Target, an XRE family transcriptional regulator: MYGNPQRRSAPEVQDLRREGGRWLKEAREAAGLSQRQLAAKVGADYYTFISQLETGRGRIPPDRYREWARALNVPERTFVRELMRFYDPITYDILFNEE

Starting nanobody, numbered sequentially like the target: EVQLVESGGGLVQPGGSLRLSCAASRFLFRFTKMYWVRQAPGKGLEWVSEIKQKGTKTKYPDSVKGRFTISRDNAKNTLYLQMNSLRPEDTAVYYCAAEYPLYIGGKNRYREYRGQGTLVTVSS

The two are predicted to dock like this:
């Protein structure tokens, strides 16, 4: 718990990736896709990449965001906004949070 | 997993004051709008207060406005509720809560977190 205090001012990368993975799983299930089906739609070689993302390991490559949004039936701007919440929360806060 | 741990409840006489605290961990506290809700014996949940992410905008229902003050310390991941001029009808279990909107399946949905609660009893 008590590491460098300056590192506590930002969310743990692992916690962020886990939250993003939960969101991704929910989005996949809402789209009616298995992990294998999503992997096929986004061109992943093995479905274990989907499983890793959903458990918080790795990230969706930015150059593939359009393909992923399309596969999940999420508007592209909305998809990027939701991912930014977990991948870049500072930028998300600046762009989208109200005062 | 997400943790919200409330403290500061207790027995207090009418007209008294209490300060509740909520220690938050394992989620994006400083990017999350926070709430206090309460449940009186035999009643449903009642929204008590809301505070936006930066702590500068707050909301209260008429039943507590002017008596209760919500605040947050984003450096310490802690939410507070200062309760003044307490009345017997404020007797309840008080919960710290968070929800944030998510877009899933063409709908706005919420991810909700809520602690175990802290009991406040206002009795002479």
């Amino acid at each position: 718990m008590y590491g460098n205090p300056q590192r506590r001012s930002a969310p743990e990368v692992q916690d962020l990736r886990r939250e993003g993975g939960r969101w991704l799983k929910e989005a996949r299930e809402a789209a009616g896709l298995s992990q294998r089906q999503l992997a096929a739609k986004v061109g992943a070689d093995y479905y274990t990449f989907i499983s890793q993302l959903e458990t918080g390991r790795g990230r969706i490559p930015p150059d593939r965001y359009r393909e992923w949004a399309r596969a999940l039936n999420v508007p592209e701007r909305t998809f990027v906004r939701e991912l930014m919440r977990f991948y870049d929360p500072i930028t998300y806060d600046i762009l989208f949070n109200e005062e | 997993e997400v943790q919200l741990v409330e403290s500061g409840g207790g027995l207090v006489q009418p007209g008294g004051s209490l300060r509740l605290s909520c220690a938050a961990s394992r989620f994006l506290f400083r990017f999350t709008k926070m709430y206090w809700v309460r449940q009186a014996p035999g009643k449903g949940l009642e929204w008590v207060s809301e505070i936006k992410q930066k702590g500068t905008k707050t909301k209260y229902p008429d039943s507590v406005k002017g008596r209760f003050t919500i605040s947050r310390d984003n450096a310490k991941n802690t939410l507070y509720l200062q309760m003044n001029s307490l009345r017997p009808e404020d007797t309840a279990v008080y919960y710290c809560a968070a929800e944030y909107p998510l877009y899933i399946g063409g709908k706005n949905r919420y991810r909700e977190y809520r602690g175990q609660g802290t009991l406040v009893t206002v009795s002479s």

All structures and outcomes here are computed rather than measured, so every verdict on binding is a prediction drawn from a modeled interface.

## Design 1: Position 56

Q: What happens when p.Thr56Tyr puts an aromatic ring in the binder's CDR2?

A: The prediction is about level, and the starting design remains the incumbent. Thr56 hydrogen-bonds to target Glu99, whereas Tyr56 rests against that residue and bonds to it backbone to backbone. The pose shifts, adding CDR1 contacts while binder Lys54 and Tyr100 lose some, so gains and losses may cancel.

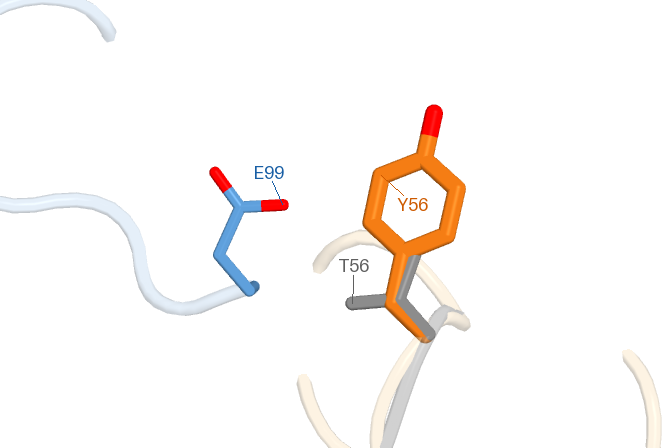
The p.Thr56Tyr site by target Glu99, with the old binder laid onto the new pose, old side chain gray, new one orange and target blue. These views use one predicted model apiece and draw its polar contacts as dashes; a bond that most other predictions lack is treated as absent in the text.

## Design 2: Position 57

Q: How does p.Lys57Val, next along CDR2, fare?

A: It roughly ties and is not kept. Lys57 lies against target Glu99, which the shorter valine only grazes. A new hydrogen bond from the binder's Gly55 backbone to Glu99 may compensate.

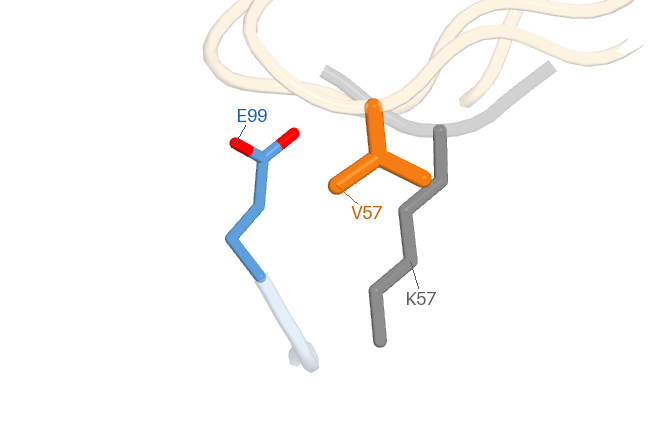
The p.Lys57Val site beside target Glu99.

## Design 3: Positions 28, 31 and 105

Q: What about p.Leu28Thr/p.Phe31Ile/p.Gly105Tyr, spanning CDR1 and CDR3?

A: This design comes out behind in the prediction. In the incumbent, Leu28 touches target Leu16, Phe31 covers target Pro89, Ile90 and Asp93, and Gly105 skims target Ala30. The variant cannot be placed reliably. Lost hydrophobic surface or added bulk could be responsible, but no substitution is isolated.

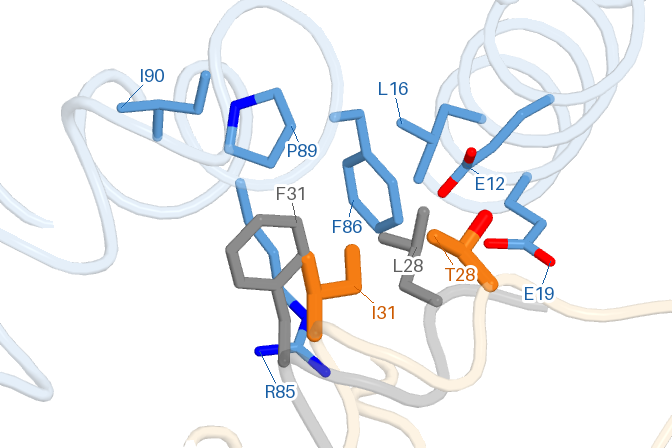
The p.Leu28Thr/p.Phe31Ile sites, with target residues including Leu16, Pro89 and Ile90.

## Design 4: Position 54

Q: Does p.Lys54His in CDR2 change the ranking?

A: Hardly, so the incumbent stays. Lys54 leans on target Glu99 and makes a backbone hydrogen bond to it. Histidine keeps the packing and hydrogen-bonds to target Asp93 and Glu99, apparently an even trade in this acidic neighborhood.

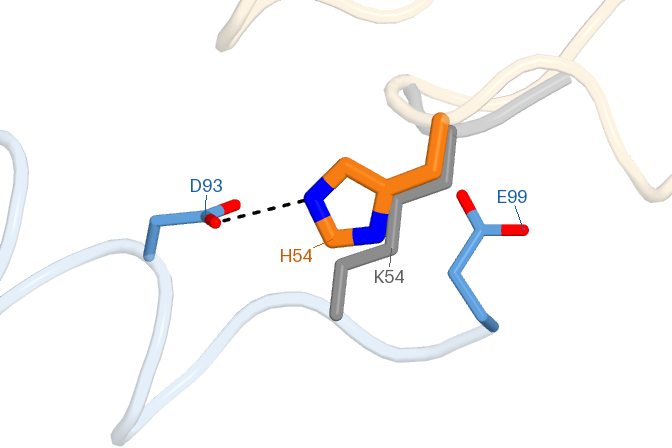
The p.Lys54His site with target Asp93 and Glu99.

## Design 5: Position 104

Q: Where does p.Ile104Phe in CDR3 land?

A: Behind the incumbent in the prediction. Ile104 sits against target Glu26, while the phenylalanine version has no trustworthy pose. A rigid ring may fit less easily than a branched chain, though there are no new contacts to confirm that.

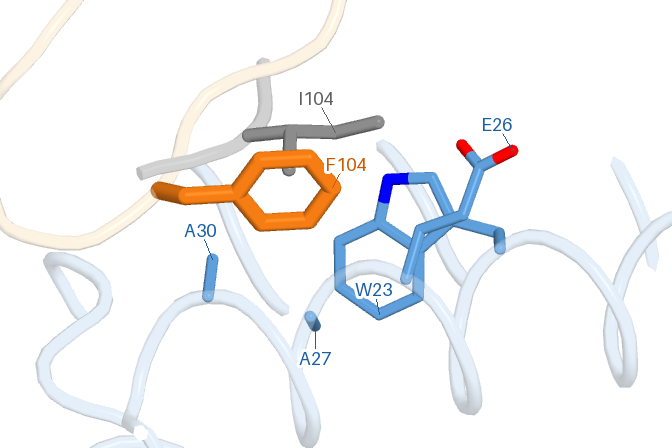
The p.Ile104Phe site among target Trp23, Glu26, Ala27 and Ala30.

## Design 6: Position 112

Q: What comes of removing a CDR3 charge with p.Glu112Ser?

A: The result is about even, and the substitution is dropped. Neither side chain holds a steady contact with the target. Elsewhere, binder Lys52 loses its salt bridge to target Glu98, at no evident overall cost.

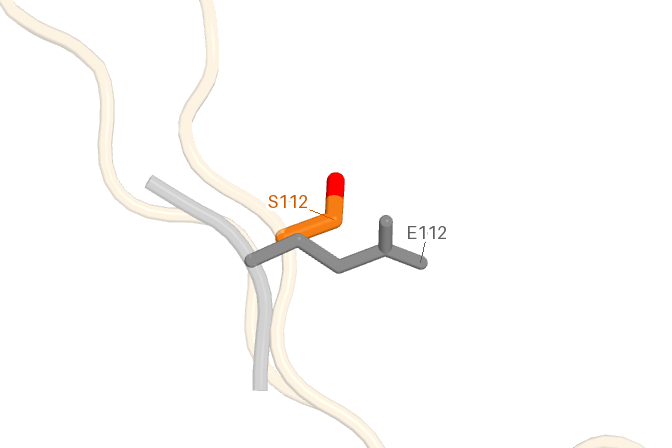
The p.Glu112Ser site, with no target residue near enough to draw.

## Design 7: Position 27

Q: How does p.Phe27His in CDR1 compare?

A: It comes out ahead in the prediction and becomes the incumbent. Phe27 has no lasting partner, but His27 settles against target Asp15, Leu16 and Glu19. A polar ring plausibly suits this partly acidic patch. Other contacts rearrange too: binder Phe31 trades target Asp93 for Arg85, and binder Leu28 leaves target Leu16.

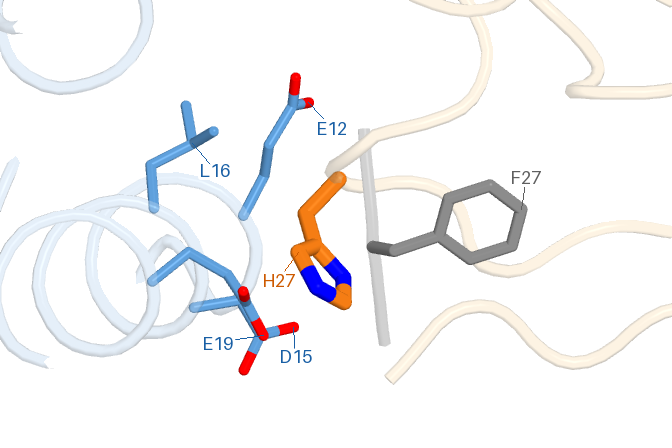
The p.Phe27His site with target Glu12, Asp15, Leu16 and Glu19.

## Design 8: Position 100

Q: What does p.Tyr100Val do in CDR3?

A: It puts the design far behind in the prediction. Tyr100 both lies against target Arg85 and hydrogen-bonds to it. Valine offers neither a broad ring nor a hydroxyl, which may be why no dependable pose emerges.

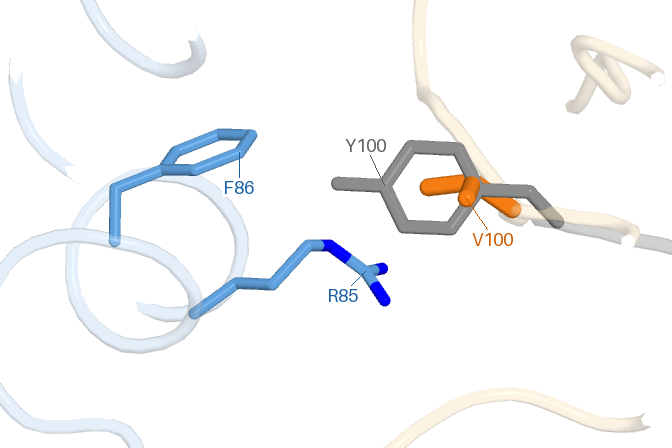
The p.Tyr100Val site beside target Arg85 and Phe86.

## Design 9: Position 108

Q: And p.Asn108Asp, turning a CDR3 amide into an acid?

A: This one comes out ahead and is carried forward. Asn108 only brushes target Arg81, whereas Asp108 forms a salt bridge with it. The two side chains are nearly the same size, so complementary charge is the likely source of the predicted gain.

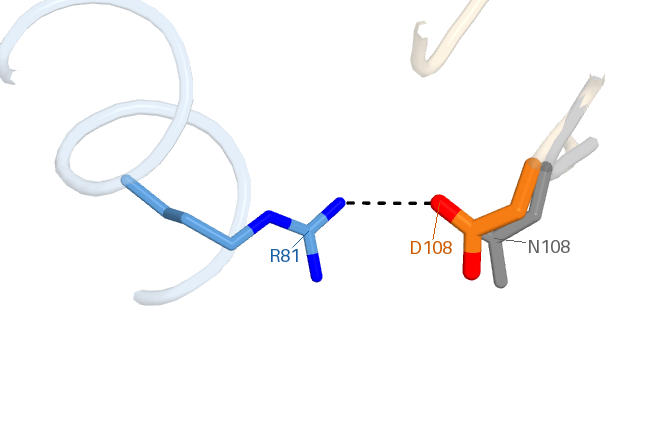
The p.Asn108Asp site beside target Arg81.

## Design 10: Position 111

Q: What follows from p.Arg111Tyr in CDR3?

A: The prediction places it far behind. Arg111 makes a salt bridge with target Glu26, which neutral tyrosine cannot reproduce. The variant's placement is uncertain, but the result suggests that this charge pair matters.

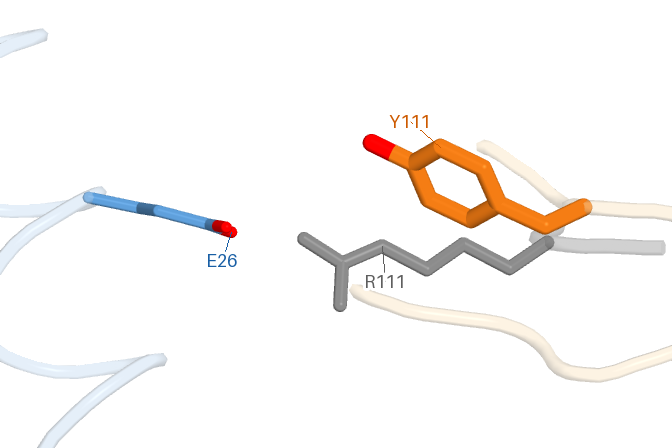
The p.Arg111Tyr site beside target Glu26.

## Design 11: Position 103

Q: How does CDR3 take p.Tyr103Ile?

A: The design falls far behind in the prediction. Tyr103 nestles against target Val74, Thr78 and Glu82, with backbone hydrogen bonds to target Trp23 and Glu82. Isoleucine manages only a glancing touch on Val74, and binder Pro101 loses its backbone bond to target Arg85. Hydrophobicity without tyrosine's reach seems insufficient.

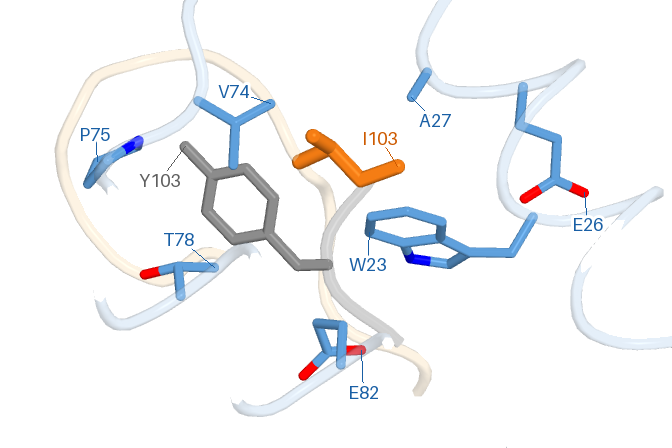
The p.Tyr103Ile site, with target residues including Trp23, Val74, Thr78 and Glu82.

## Design 12: Position 32

Q: What is the effect of p.Thr32Ser, which trims a methyl group from CDR1?

A: It comes out ahead in the prediction, giving a new incumbent. Neither residue steadily touches the target, so direct contacts do not explain this. The loop may settle differently, since binder Arg26 gains a salt bridge to target Glu12, while binder His27 and Arg30 reach target Phe86 and Pro89, respectively.

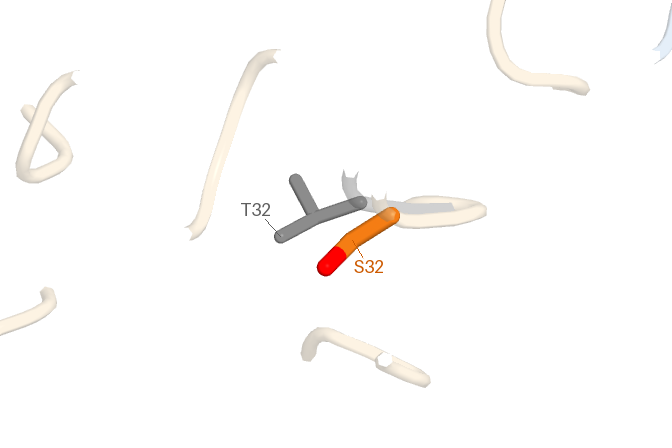
The p.Thr32Ser site, with no target residue within drawing range.

## Design 13: Position 100 again

Q: Where does p.Tyr100Asn, a small polar residue in CDR3, leave the design?

A: Far behind in the prediction. Asparagine still hydrogen-bonds to target Arg85 but no longer packs against it, and binder Tyr103 and Ile104 also lose contacts. Together with the valine result, this suggests the position needs the ring's broad surface.

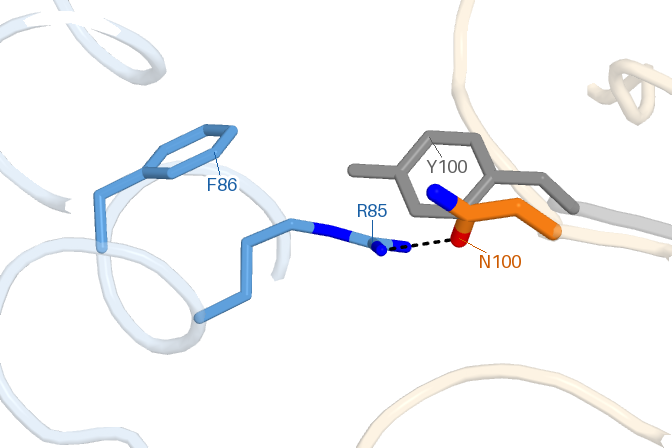
The p.Tyr100Asn site with target Arg85 and Phe86.

## Design 14: Position 102

Q: How does p.Leu102Asn in CDR3 turn out?

A: It comes out behind in the prediction. In the incumbent, Leu102 makes only light contact with target Glu26, Glu82 and Arg85, while asparagine gains a hydrogen bond to Glu26. The contacts alone do not explain the loss. Perhaps the bond fails to repay the cost of stripping water from an amide.

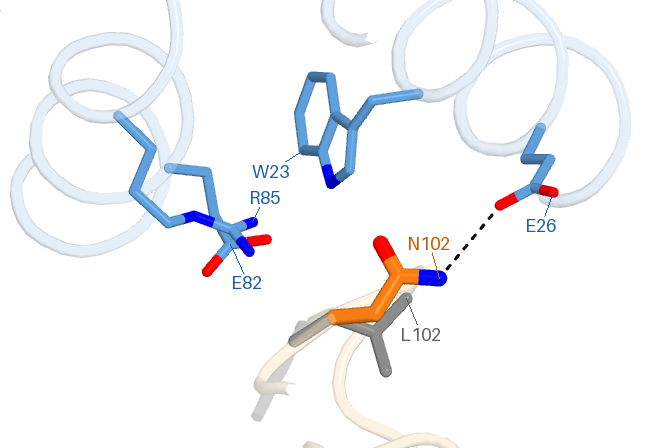
The p.Leu102Asn site among target Trp23, Glu26, Glu82 and Arg85.

## Design 15: Positions 56, 57 and 108

Q: What happens when p.Thr56Tyr/p.Lys57Val/p.Asp108Glu changes CDR2 and CDR3 together?

A: The combination comes out ahead in the prediction, and all three substitutions join the incumbent. Tyr56 and Val57 keep their backbone pairing with target Glu99, with tyrosine replacing threonine's other hydrogen bonds by packing. Glu108 preserves the salt bridge to target Arg81.

These modest changes do not clearly explain the gain. Each CDR2 substitution is neutral alone in the starting design, and Glu108 is never tried alone, so the credit belongs to the set.

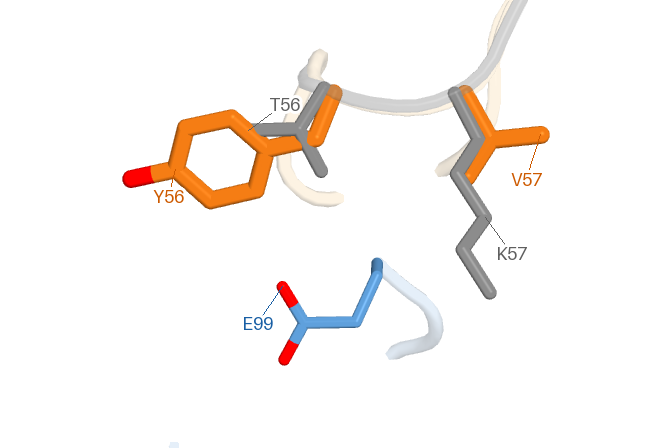
The p.Thr56Tyr/p.Lys57Val sites beside target Glu99.

## Design 16: Positions 30, 31 and 104

Q: How about p.Arg30Ser/p.Phe31Asn/p.Ile104Phe, in CDR1 and CDR3?

A: In the prediction it trails far behind. Ser30 retains a backbone bond to target Asn97 but gives up target Pro89. Asn31 keeps target Arg85 while losing Pro89 and Tyr92, and Phe104 meets target Trp23 instead of Glu26. Uncovering Pro89 may hurt, but p.Ile104Phe also loses alone in an earlier design, so blame cannot be assigned to CDR1 alone.

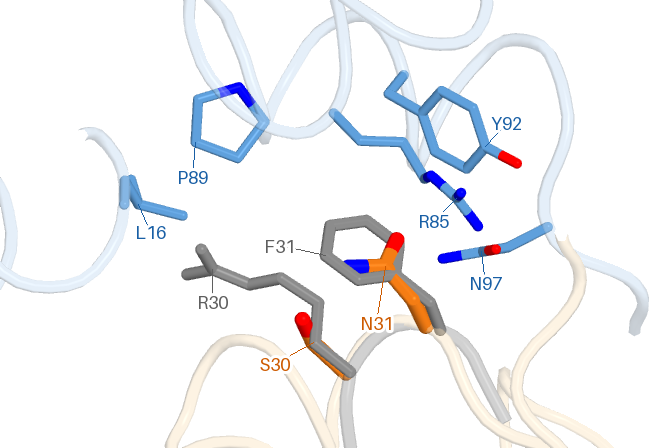
The p.Arg30Ser/p.Phe31Asn sites, with target residues including Arg85, Pro89, Tyr92 and Asn97.

## Design 17: Positions 31, 52 and 57

Q: What does p.Phe31Asp/p.Lys52Tyr/p.Val57Arg, across CDR1 and CDR2, produce?

A: A design far behind in the prediction. Asp31 gains a salt bridge to target Arg85, but loses phenylalanine's contact with target Pro89 and sits near the like charge of target Asp93. Binder Tyr100 also loses its hydrogen bond to Arg85. Tyr52 forfeits the salt bridge to target Glu98, while Arg57 keeps valine's contacts. Repulsion, lost packing and the lost charge pair could all contribute.

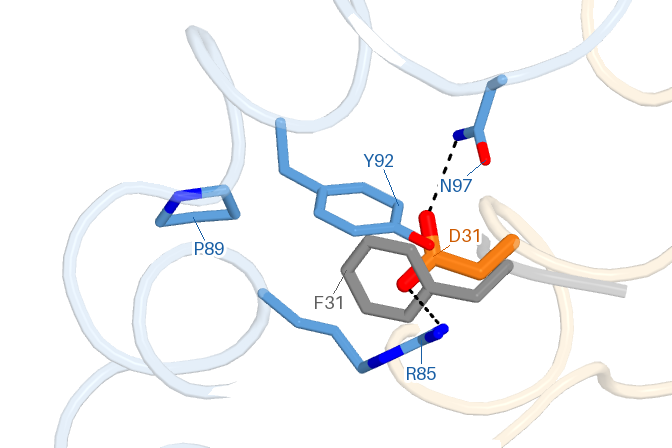
The p.Phe31Asp site with target Arg85, Pro89, Tyr92 and Asn97.

## Design 18: Positions 56, 103 and 104

Q: How does p.Tyr56Trp/p.Tyr103Arg/p.Ile104Leu, in CDR2 and CDR3, rank?

A: It comes out far behind in the prediction. Trp56 keeps the contacts with target Glu99, and Leu104 adds target Trp23 and Ala27 to Glu26. Arg103 forms a salt bridge with target Glu82, but abandons target Val74 and Pro75 and approaches the target's positive Arg81 and Arg85. That exchange is a plausible cause, though it is not tested separately.

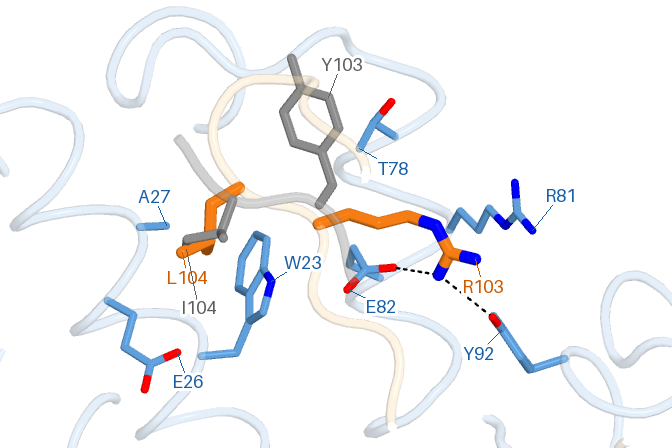
The p.Tyr103Arg/p.Ile104Leu sites, with target residues including Trp23, Glu26, Arg81 and Glu82.

## Design 19: Position 54 again

Q: What is the verdict on p.Lys54Tyr in CDR2?

A: The prediction leaves it far behind. In this incumbent, Lys54 runs along target Asp93, Asn97, Glu98 and Glu99, pairing backbones with Glu98 and forming a salt bridge with Glu99. The tyrosine variant yields no reliable pose. Since histidine is tolerated in the starting design, lost charge may be only part of the story, with tyrosine's bulk or the altered surroundings also playing a role.

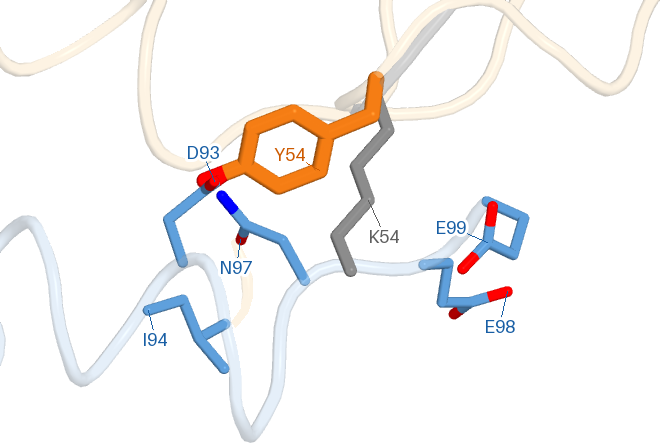
The p.Lys54Tyr variant laid onto the earlier design's pose, with target Asp93, Ile94, Asn97, Glu98 and Glu99.

## The overall best

Design 15 is the best of the series. It comes out far ahead of the start in the prediction, with a confidently modeled interface, and its net change is p.Phe27His/p.Thr32Ser/p.Thr56Tyr/p.Lys57Val/p.Asn108Glu.

Final sequence: EVQLVESGGGLVQPGGSLRLSCAASRHLFRFSKMYWVRQAPGKGLEWVSEIKQKGYVTKYPDSVKGRFTISRDNAKNTLYLQMNSLRPEDTAVYYCAAEYPLYIGGKERYREYRGQGTLVTVSS

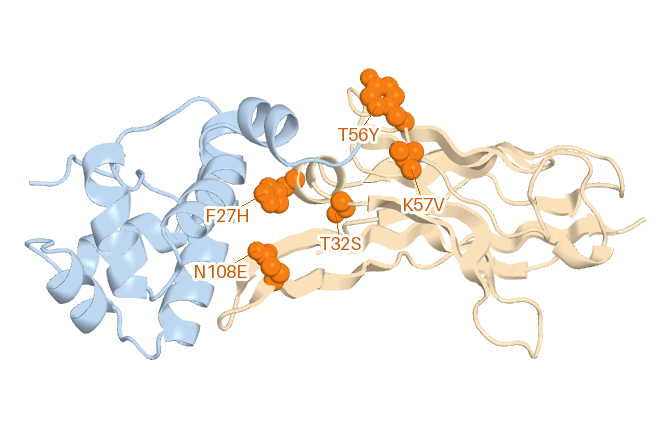
The whole final complex, target pale blue and binder pale orange, with side chains that differ from the start as orange spheres.

## What this target wants

In CDR3, the predictions favor aromatic packing supported by charge pairs. Binder Tyr100 lies on target Arg85, and binder Tyr103 spans target Val74, Pro75, Thr78 and Glu82. An acid at binder position 108 meets target Arg81, and binder Arg111 meets target Glu26. The binder's aliphatic Leu102 and Ile104 are preferred over the replacements tried.

In CDR1, they favor a polar ring at 27 beside target Glu19, a small serine at 32, and probably Phe31 over target Pro89 and Tyr92, although that position is only changed in combinations. In CDR2, they favor lysines at 52 and 54 facing the target's acidic tail, with Tyr56 and Val57 pairing backbones with target Glu99. The evidence for keeping Lys52 likewise comes from a combination.

The predictions argue against shrinking the tyrosines at binder positions 100 and 103, or putting tyrosine in place of binder Lys54 or Arg111. They also suggest caution with a new salt bridge that costs packing or brings like charges together.